Side-chain substitutions in a minibinder against a bacterial CoA-binding domain protein

The target, a bacterial CoA-binding domain-containing protein: MPDNPSLDLLTVLDTADTIAVVGCSATPTRTSHKIARYLQDRGYRIVPVNPNYDEVLGEPCYPDLPSLPAAVNLDIVDIFRAPEHTADMVRSTIERVEQTDEHPVIWTQLGVSTTEAKAQAEEAGLPYVRNRCIKIEYDRLLA

The starting minibinder, 82 residues long: QLLPYREIRYRFLRAPRKGRVARKLGLSASPYAAFREEFEQLYRQAEALLAASPEQAAEIRELLEMMRAKIEEYERYERENQ

Co-folded model of the target and the binder:
């Protein structure tokens, strides 16, 4: 069952175009890379975010969320980072959306969510998906 | 004037997602009519890009093969459902 029963994951995935993949590895065997490629192959714009790389999956890779170009319009922020970083990622997202018309969904992969991150996202009015693999949900809802 | 390779590929992969909710519910006809013109325009742009960008020829040829296969699949579906 979804942790936010008012959030319709089918609609979230069906209407999204641009997905930031935070903690996206350039190493093809890593889960974050495989899932980013999976999404790219399903027609999403992938924006990799990882300070270690300049490019991932043929897309420019940015060191953090504040460094994304203003022309990027985020629909989902998909977080693969260790849970101790998740609240910082949510705060960075909140700071960005204060300067834009974006209203992204915060999507935490398995084991990524924290009580603090969820509370911050909800207080800012951002939809929040707790601890779900985006590929598994896509396969279940849209495949 | 010409879209870059990544944009053509993105638009090609994105186009069939339109109307997916209605199709998942089993209530819609084939969506190909809704995006046929877009696919045909993207195909022509990929052909032009192949000529203009020899350094990406392998990638663009692969994209063109994917597009041809999809167009054939949709045209077959339309014939079988007349």
């Amino acid at each position: 069952m979804p942790d936010n029963p008012s959030l319709d994951l089918l609609t979230v995935l069906d209407t999204a175009d641009t997905i930031a993949v935070v903690g996206c590895s350039a190493t093809p065997t890593r889960t974050s890379h495989k899932i980013a490629r999976y999404l790219q192959d399903r027609g999403y714009r992938i924006v990799p975010v990882n300070p270690n790389y300049d490019e991932v999956l043929g897309e420019p890779c940015y060191p953090d969320l504040p460094s994304l170009p203003a022309a990027v319009n985020l629909d989902i922020v998909d977080i693969f980072r260790a849970p101790e970083h998740t609240a910082d990622m949510v705060r960075s997202t909140i700071e960005r959306v204060e300067q834009t018309d974006e209203h992204p969904v915060i999507w935490t992969q398995l084991g990524v969510s924290t009580t603090e991150a969820k509370a911050q996202a909800e207080e800012a009015g951002l939809p929040y998906v707790r601890n779900r693999c985006i590929k598994i949900e896509y396969d279940r809802l849209l495949a | 004037q010409l879209l870059p390779y990544r944009e053509i590929r993105y638009r090609f992969l994105r186009a069939p997602r339109k109307g997916r909710v209605a199709r998942k519910l089993g209530l819609s006809a084939s969506p190909y009519a809704a995006f046929r013109e877009e696919f045909e325009q993207l195909y022509r742009q990929a052909e032009a890009l192949l000529a203009a960008s020899p350094e990406q020829a392998a990638e663009i040829r692969e994209l063109l093969e994917m597009m041809r296969a999809k167009i054939e699949e949709y045209e077959r579906y339309e014939r079988e459902n007349q």

The site ran from a helical patch of the target (Leu10, Leu13, Asp14) past Asp17 to the stretch from Gln40 to Arg45, with Gly58 and Glu59 at one end and Tyr138 to Ala143 at the other. The binder addressed it with its first helix. All structures and effects on binding described here came from computation, not experiment. Each variant was built on the incumbent, the best design so far, and compared with it.

1. Tyr10Lys/Leu13Trp/Arg14Ala was predicted to weaken binding greatly. In the starting binder, Tyr10 lay against the target's Gly43, Tyr44 and Arg45, Leu13 rested on target Asp41, and Arg14 formed a salt bridge with target Asp17. The variant could not be placed reliably, so its own contacts were unknown and no single substitution could be blamed.

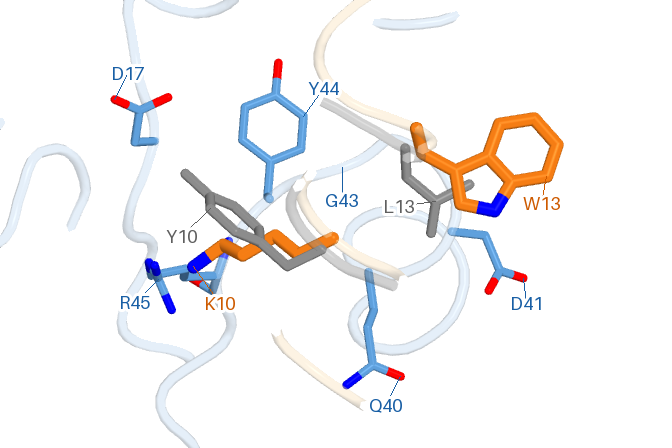
Leu13Trp and Tyr10Lys laid onto the earlier pose near target Asp41 and Gly43 to Arg45, with old side chains gray, new ones orange and target residues blue. In every panel, a dashed line is a polar contact in that particular model; a bond that most other predictions lack is treated as absent in the text.

2. Tyr10Gln was, by prediction, a severe impairment. This substitution alone left the model without a dependable binding geometry. A flexible amide probably could not replace the broad ring that had covered the target's Gly43 to Arg45, where the glycine leaves backbone exposed.

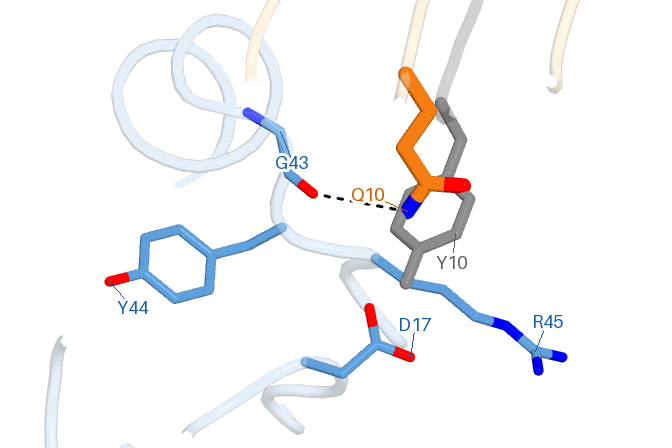
Tyr10Gln beside target Asp17, Gly43, Tyr44 and Arg45.

3. The Leu2Arg/Tyr10Trp/Leu25Ile variant was expected to bind less tightly than the incumbent. Trp10 kept the tyrosine's contacts, reached target Asp17 and hydrogen-bonded to the target's Gly43 backbone. Arg2 stayed off the interface, while Ile25 grazed target Leu10 and binder Val21 lost its hold on that residue. With contacts gained as well as lost, the cause remained unclear.

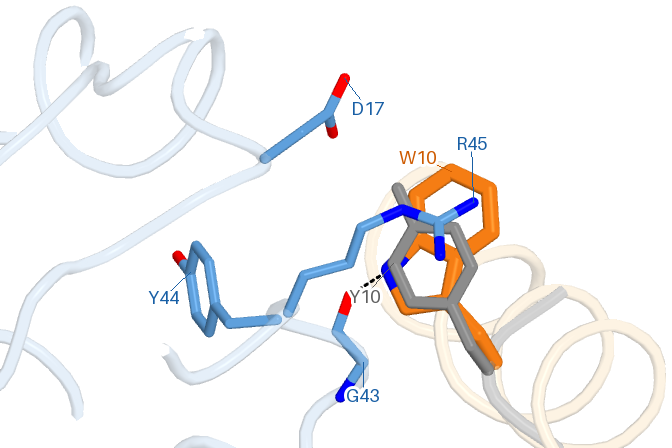
Tyr10Trp beside target Asp17, Gly43, Tyr44 and Arg45.

4. Tyr10Phe left predicted binding essentially unchanged. Phenylalanine covered the same target residues and also touched Asp17, while binder Lys18 picked up polar contacts with target Thr15 and Asp17. The ring, rather than the hydroxyl, appeared to be what mattered. Tyrosine was retained.

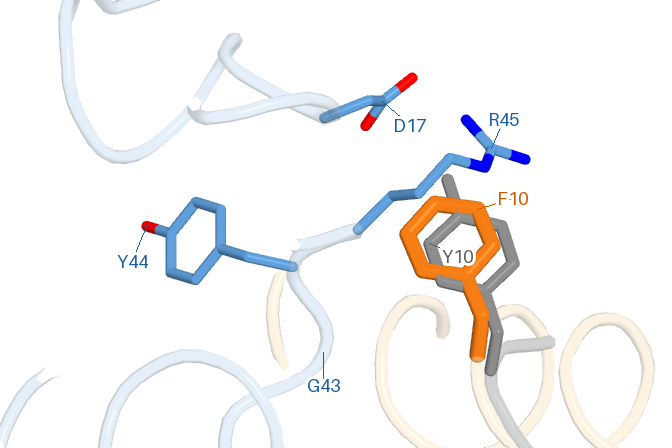
Tyr10Phe beside target Asp17, Gly43, Tyr44 and Arg45.

5. Arg9Gln/Tyr10Lys/Arg14Ala came out as a probable large impairment in the model, which found no convincing complex. Besides removing the ring, it took away the charges that had paired binder Arg9 with target Asp41 and binder Arg14 with target Asp17. Given variant 2, loss of the ring might have been enough by itself.

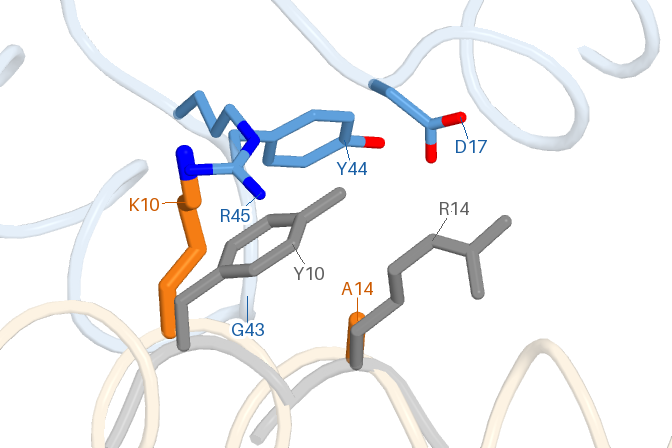
Tyr10Lys and Arg14Ala laid onto the earlier pose near target Asp17 and Gly43 to Arg45.

6. The Arg20Gln variant was predicted to bind more tightly than the incumbent. Arginine had simply leaned on target Leu142. Glutamine kept that contact and added a hydrogen bond to target Asp14, suggesting that a shorter, neutral polar side chain fitted this spot better. This variant became the incumbent.

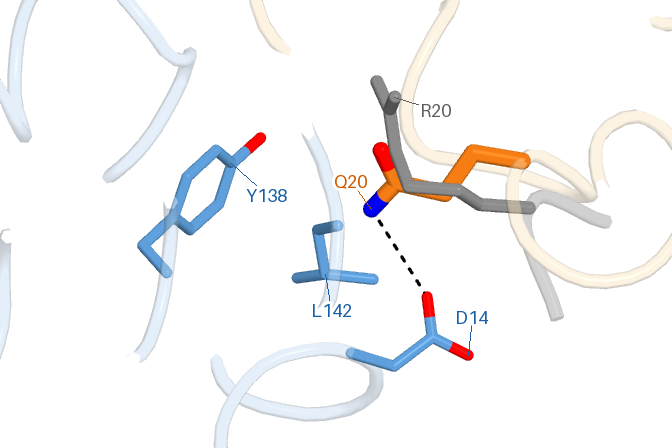
Arg20Gln among target Asp14, Tyr138 and Leu142.

7. Pro4Ser/Arg6Gln/Tyr10Trp sharply weakened modelled binding, and no trustworthy placement emerged. In the incumbent, Pro4 sat in a loop clear of the target, Arg6 only brushed target Gly58 and Glu59, and Tyr10 covered its usual patch. Since Trp10 had fitted that patch in variant 3, these contacts offered no clear explanation.

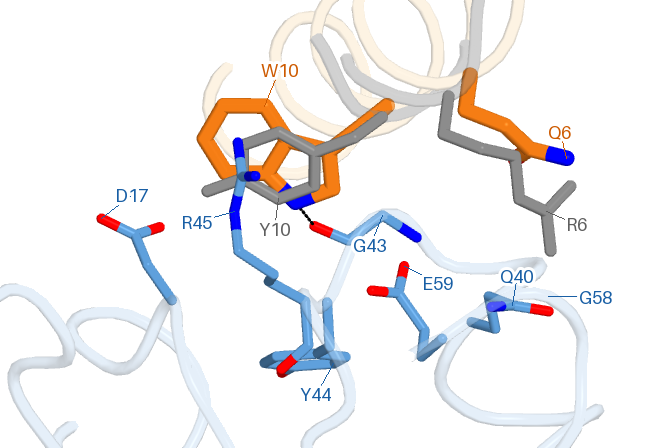
Tyr10Trp and Arg6Gln with target Gly43 to Arg45, Gly58 and Glu59.

8. Arg6Leu/Arg17Trp/Val21Lys registered as a severe predicted impairment, with no credible bound structure. Binder Arg17 had hydrogen-bonded to the backbone of the target's Ala16, Arg42 and Gly43, paired with Asp17 and lain against Tyr44. Tryptophan cannot reproduce a guanidinium group's spread of donors, which made it a plausible cause. However, binder Val21, which had rested on target Asp14, and the peripheral Arg6 had changed too.

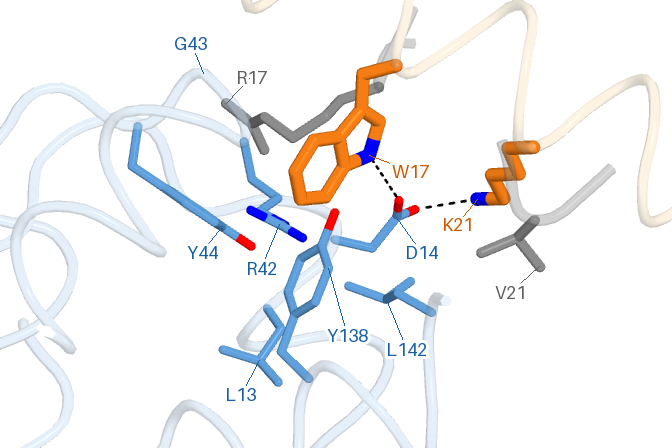
Arg17Trp and Val21Lys near target Asp14, Arg42 to Tyr44, Tyr138 and Leu142.

9. The Lys24Met variant was computed to bind less tightly than the incumbent. Lysine had skimmed the target's C-terminal residues, Arg140 to Ala143, whereas methionine only grazed target Leu10 and Leu141. Neither was firmly engaged, and binder Lys18 even gained a backbone hydrogen bond to target Asp14, so the contacts did not explain the decline.

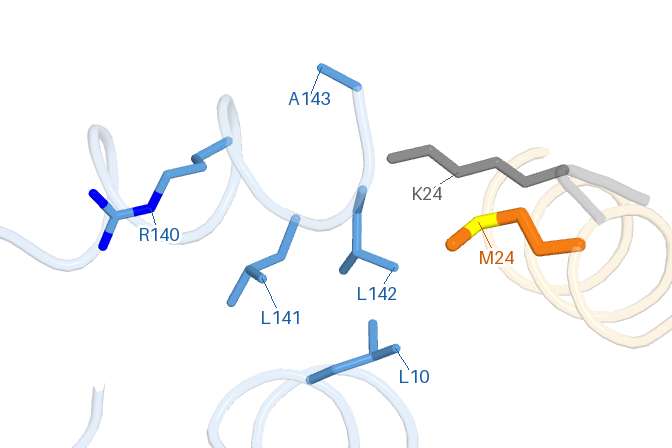
Lys24Met near target Leu10 and Arg140 to Ala143.

10. Pro16Ala strengthened predicted binding greatly, although neither residue made steady contact with the target. Proline lacks a backbone amide hydrogen and disrupts helices, so alanine probably let the binding helix adopt a more favorable shape. Elsewhere, binder Arg6 settled on target Gly58 and binder Lys18 gained a salt bridge and a backbone hydrogen bond with target Asp14, while binder Arg17 lost its salt bridge to target Asp17. The new incumbent carried Pro16Ala/Arg20Gln.

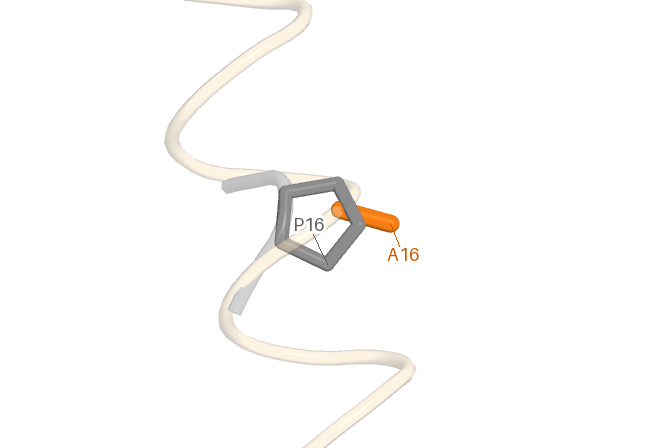
Pro16Ala, with no target residue close enough to be drawn.

11. Ala46Leu was a probable wash for predicted binding. The position lay in the binder's second helix, and neither side chain engaged the target. Alanine stayed.

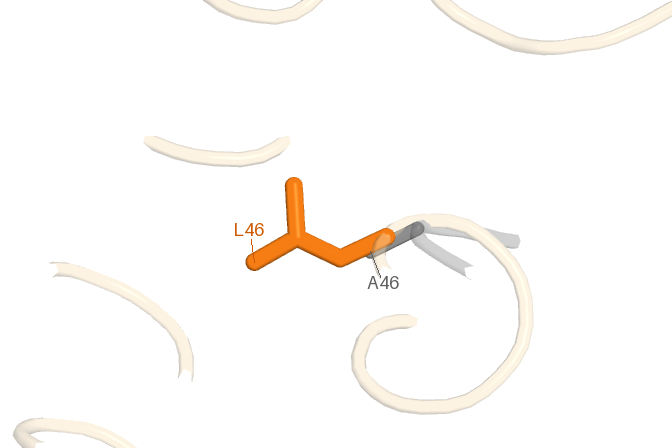
Ala46Leu, with no target residue near enough to appear.

12. The Arg6Gln variant was expected to bind about as tightly as the incumbent and was not kept. Glutamine preserved a hydrogen bond to the backbone of target Leu57 but gave up the contact with Gly58 and the salt bridge with Glu59. That ion pair at the rim apparently contributed little.

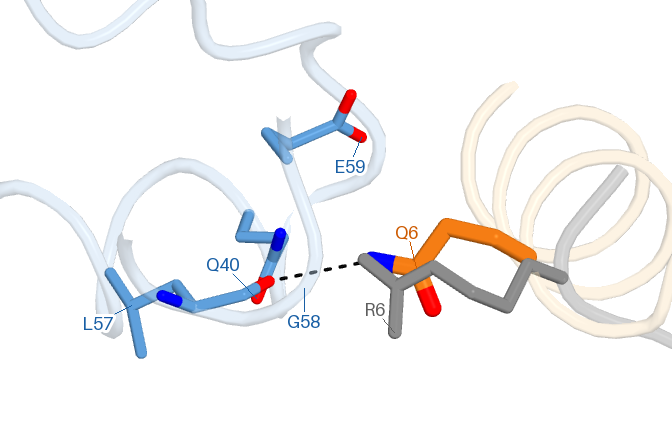
Arg6Gln near target Gln40, Leu57, Gly58 and Glu59.

13. Leu13Ile weakened binding in the model. The binder's leucine had rested on target Asp41, but isoleucine met Arg42 and Gly43 instead. Binder Arg9 lost its salt bridge to target Asp41 and binder Arg17 its hydrogen bond to target Gly43, although binder Lys24 gained one to target Leu141. Branching closer to the backbone seemed to disturb the neighboring polar contacts.

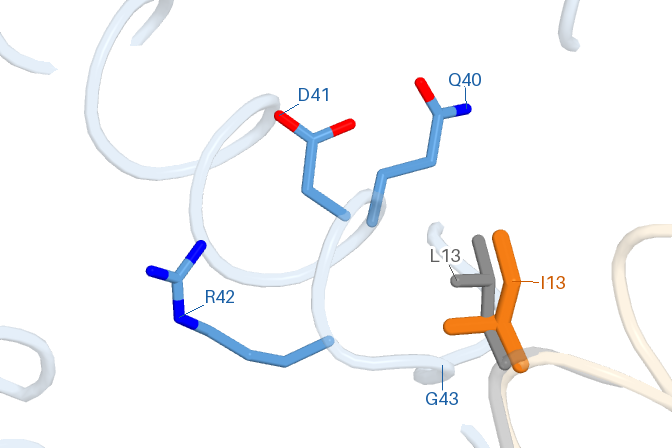
Leu13Ile against target Gln40, Asp41, Arg42 and Gly43.

14. Lys24Leu amounted to a predicted wash and was set aside. Lysine now lay against target Leu142 and hydrogen-bonded to the backbone of target Ala143. Leucine kept only the nonpolar contact, which suggested that the amino group was dispensable in this background.

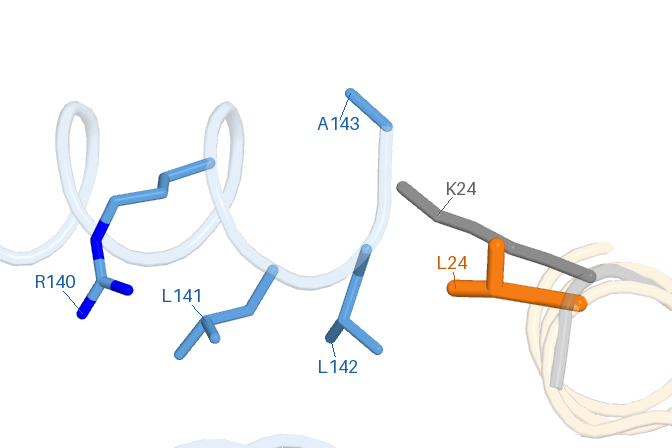
Lys24Leu beside target Arg140 to Ala143.

15. The Tyr10Trp variant was predicted to bind about as tightly as the incumbent. As in variant 3, the indole added contact with target Asp17 and a hydrogen bond to the target's Gly43 backbone, but these brought no net benefit, and tyrosine stayed. Its tolerance here hinted that the declines in variants 3 and 7 arose from the accompanying substitutions or the earlier background.

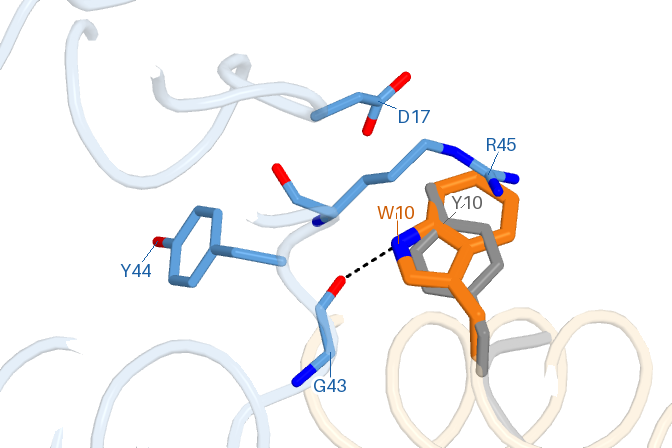
Tyr10Trp with target Asp17, Gly43, Tyr44 and Arg45.

16. Lys24Val/Glu37Gln/Leu50Glu strengthened computed binding. Valine kept the contact with target Leu142 and gave up the hydrogen bond to Ala143, while the other substitutions lay in the binder's second helix, off the interface. Binder Arg17 regained its salt bridge with target Asp17 and bonded to the backbone of target Leu13, and binder Gln20 bonded to that of target Leu142. The helix may have seated better, but no substitution could be credited alone. All three entered the incumbent.

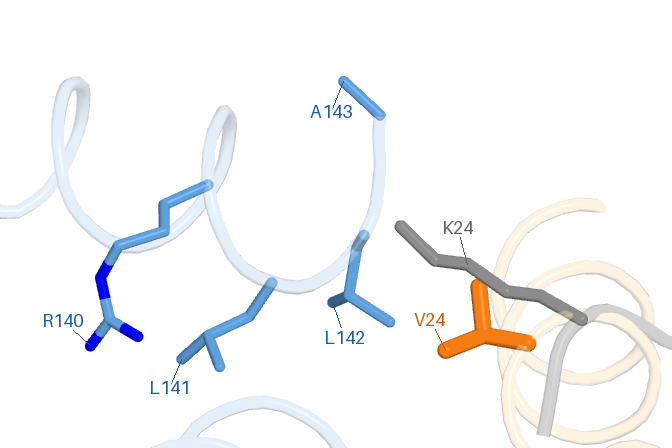
Lys24Val beside target Arg140 to Ala143.

17. Arg9Lys/Arg17Asn/Leu25Asn was a large impairment by prediction. Lys9 did not keep the salt bridge to target Asp41, and Asn25 abandoned target Leu10. Asn17 reached only target Arg42 and Tyr138, forfeiting the pairing with Asp17 and most of the arginine's backbone hydrogen bonds. Binder Gln20 and Val24 also lost contacts with target Leu142. Asparagine was probably too short for position 17, though its share of the loss was not isolated.

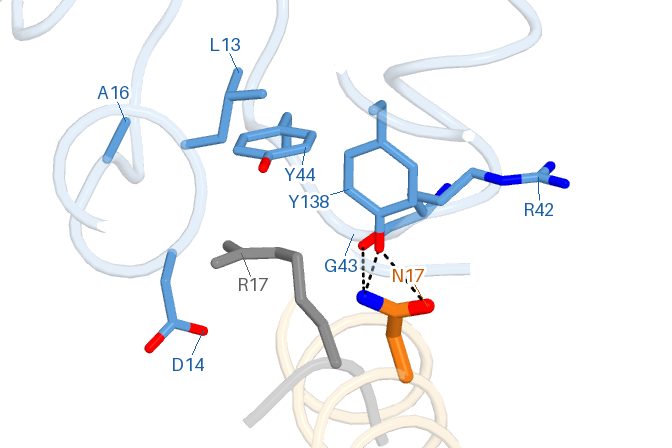
Arg17Asn among target Leu13, Asp14, Ala16, Arg42 to Tyr44 and Tyr138.

18. The Glu7Asp/Tyr10Asp/Leu25Gln variant was expected to bind far less tightly than the incumbent, and its position on the target was unresolved. It shortened the glutamate that had paired with target Arg45, replaced the ring with a small acid near target Asp17, and made polar the leucine that had touched target Leu10. The outcome matched every other variant lacking an aromatic residue at position 10.

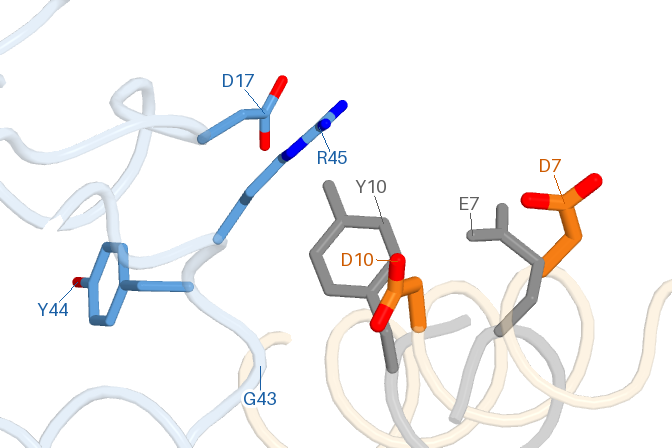
Tyr10Asp and Glu7Asp near target Asp17, Gly43, Tyr44 and Arg45.

The best design overall was variant 16, carrying Pro16Ala/Arg20Gln/Lys24Val/Glu37Gln/Leu50Glu. It had a confidently modelled interface and was predicted to bind far better than the starting design.

Its sequence: QLLPYREIRYRFLRAARKGQVARVLGLSASPYAAFRQEFEQLYRQAEALEAASPEQAAEIRELLEMMRAKIEEYERYERENQ

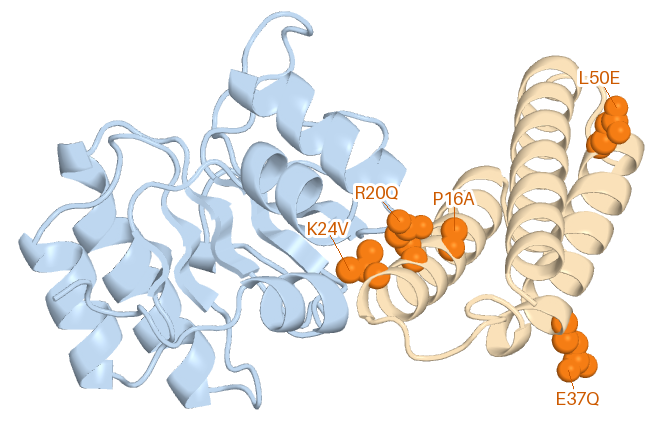
The final complex, with the target pale blue, the binder pale orange and the side chains that differ from the start as orange spheres.

For this target, the predictions favored a binding helix without proline at position 16 and with an aromatic ring at position 10 over the target's Gly43 to Arg45. Tyrosine, phenylalanine and tryptophan each served there. Binder Arg17 made the richest polar network, with target backbone and Asp17, although it was never substituted alone. Leucine was preferred to isoleucine at binder position 13, and glutamine to arginine at 20.

Around this core, binder Glu7, Arg9, Arg14 and Lys18 paired with target Arg45, Asp41, Asp17 and Asp14 respectively, while binder Val21, Val24 and Leu25 covered the nonpolar patch of target Leu142 and Leu10. The charges at binder positions 6 and 24 appeared dispensable, though methionine at 24 fared worse. The predictions argued most clearly against polar, nonaromatic side chains at position 10 and, more tentatively, against replacing Arg17.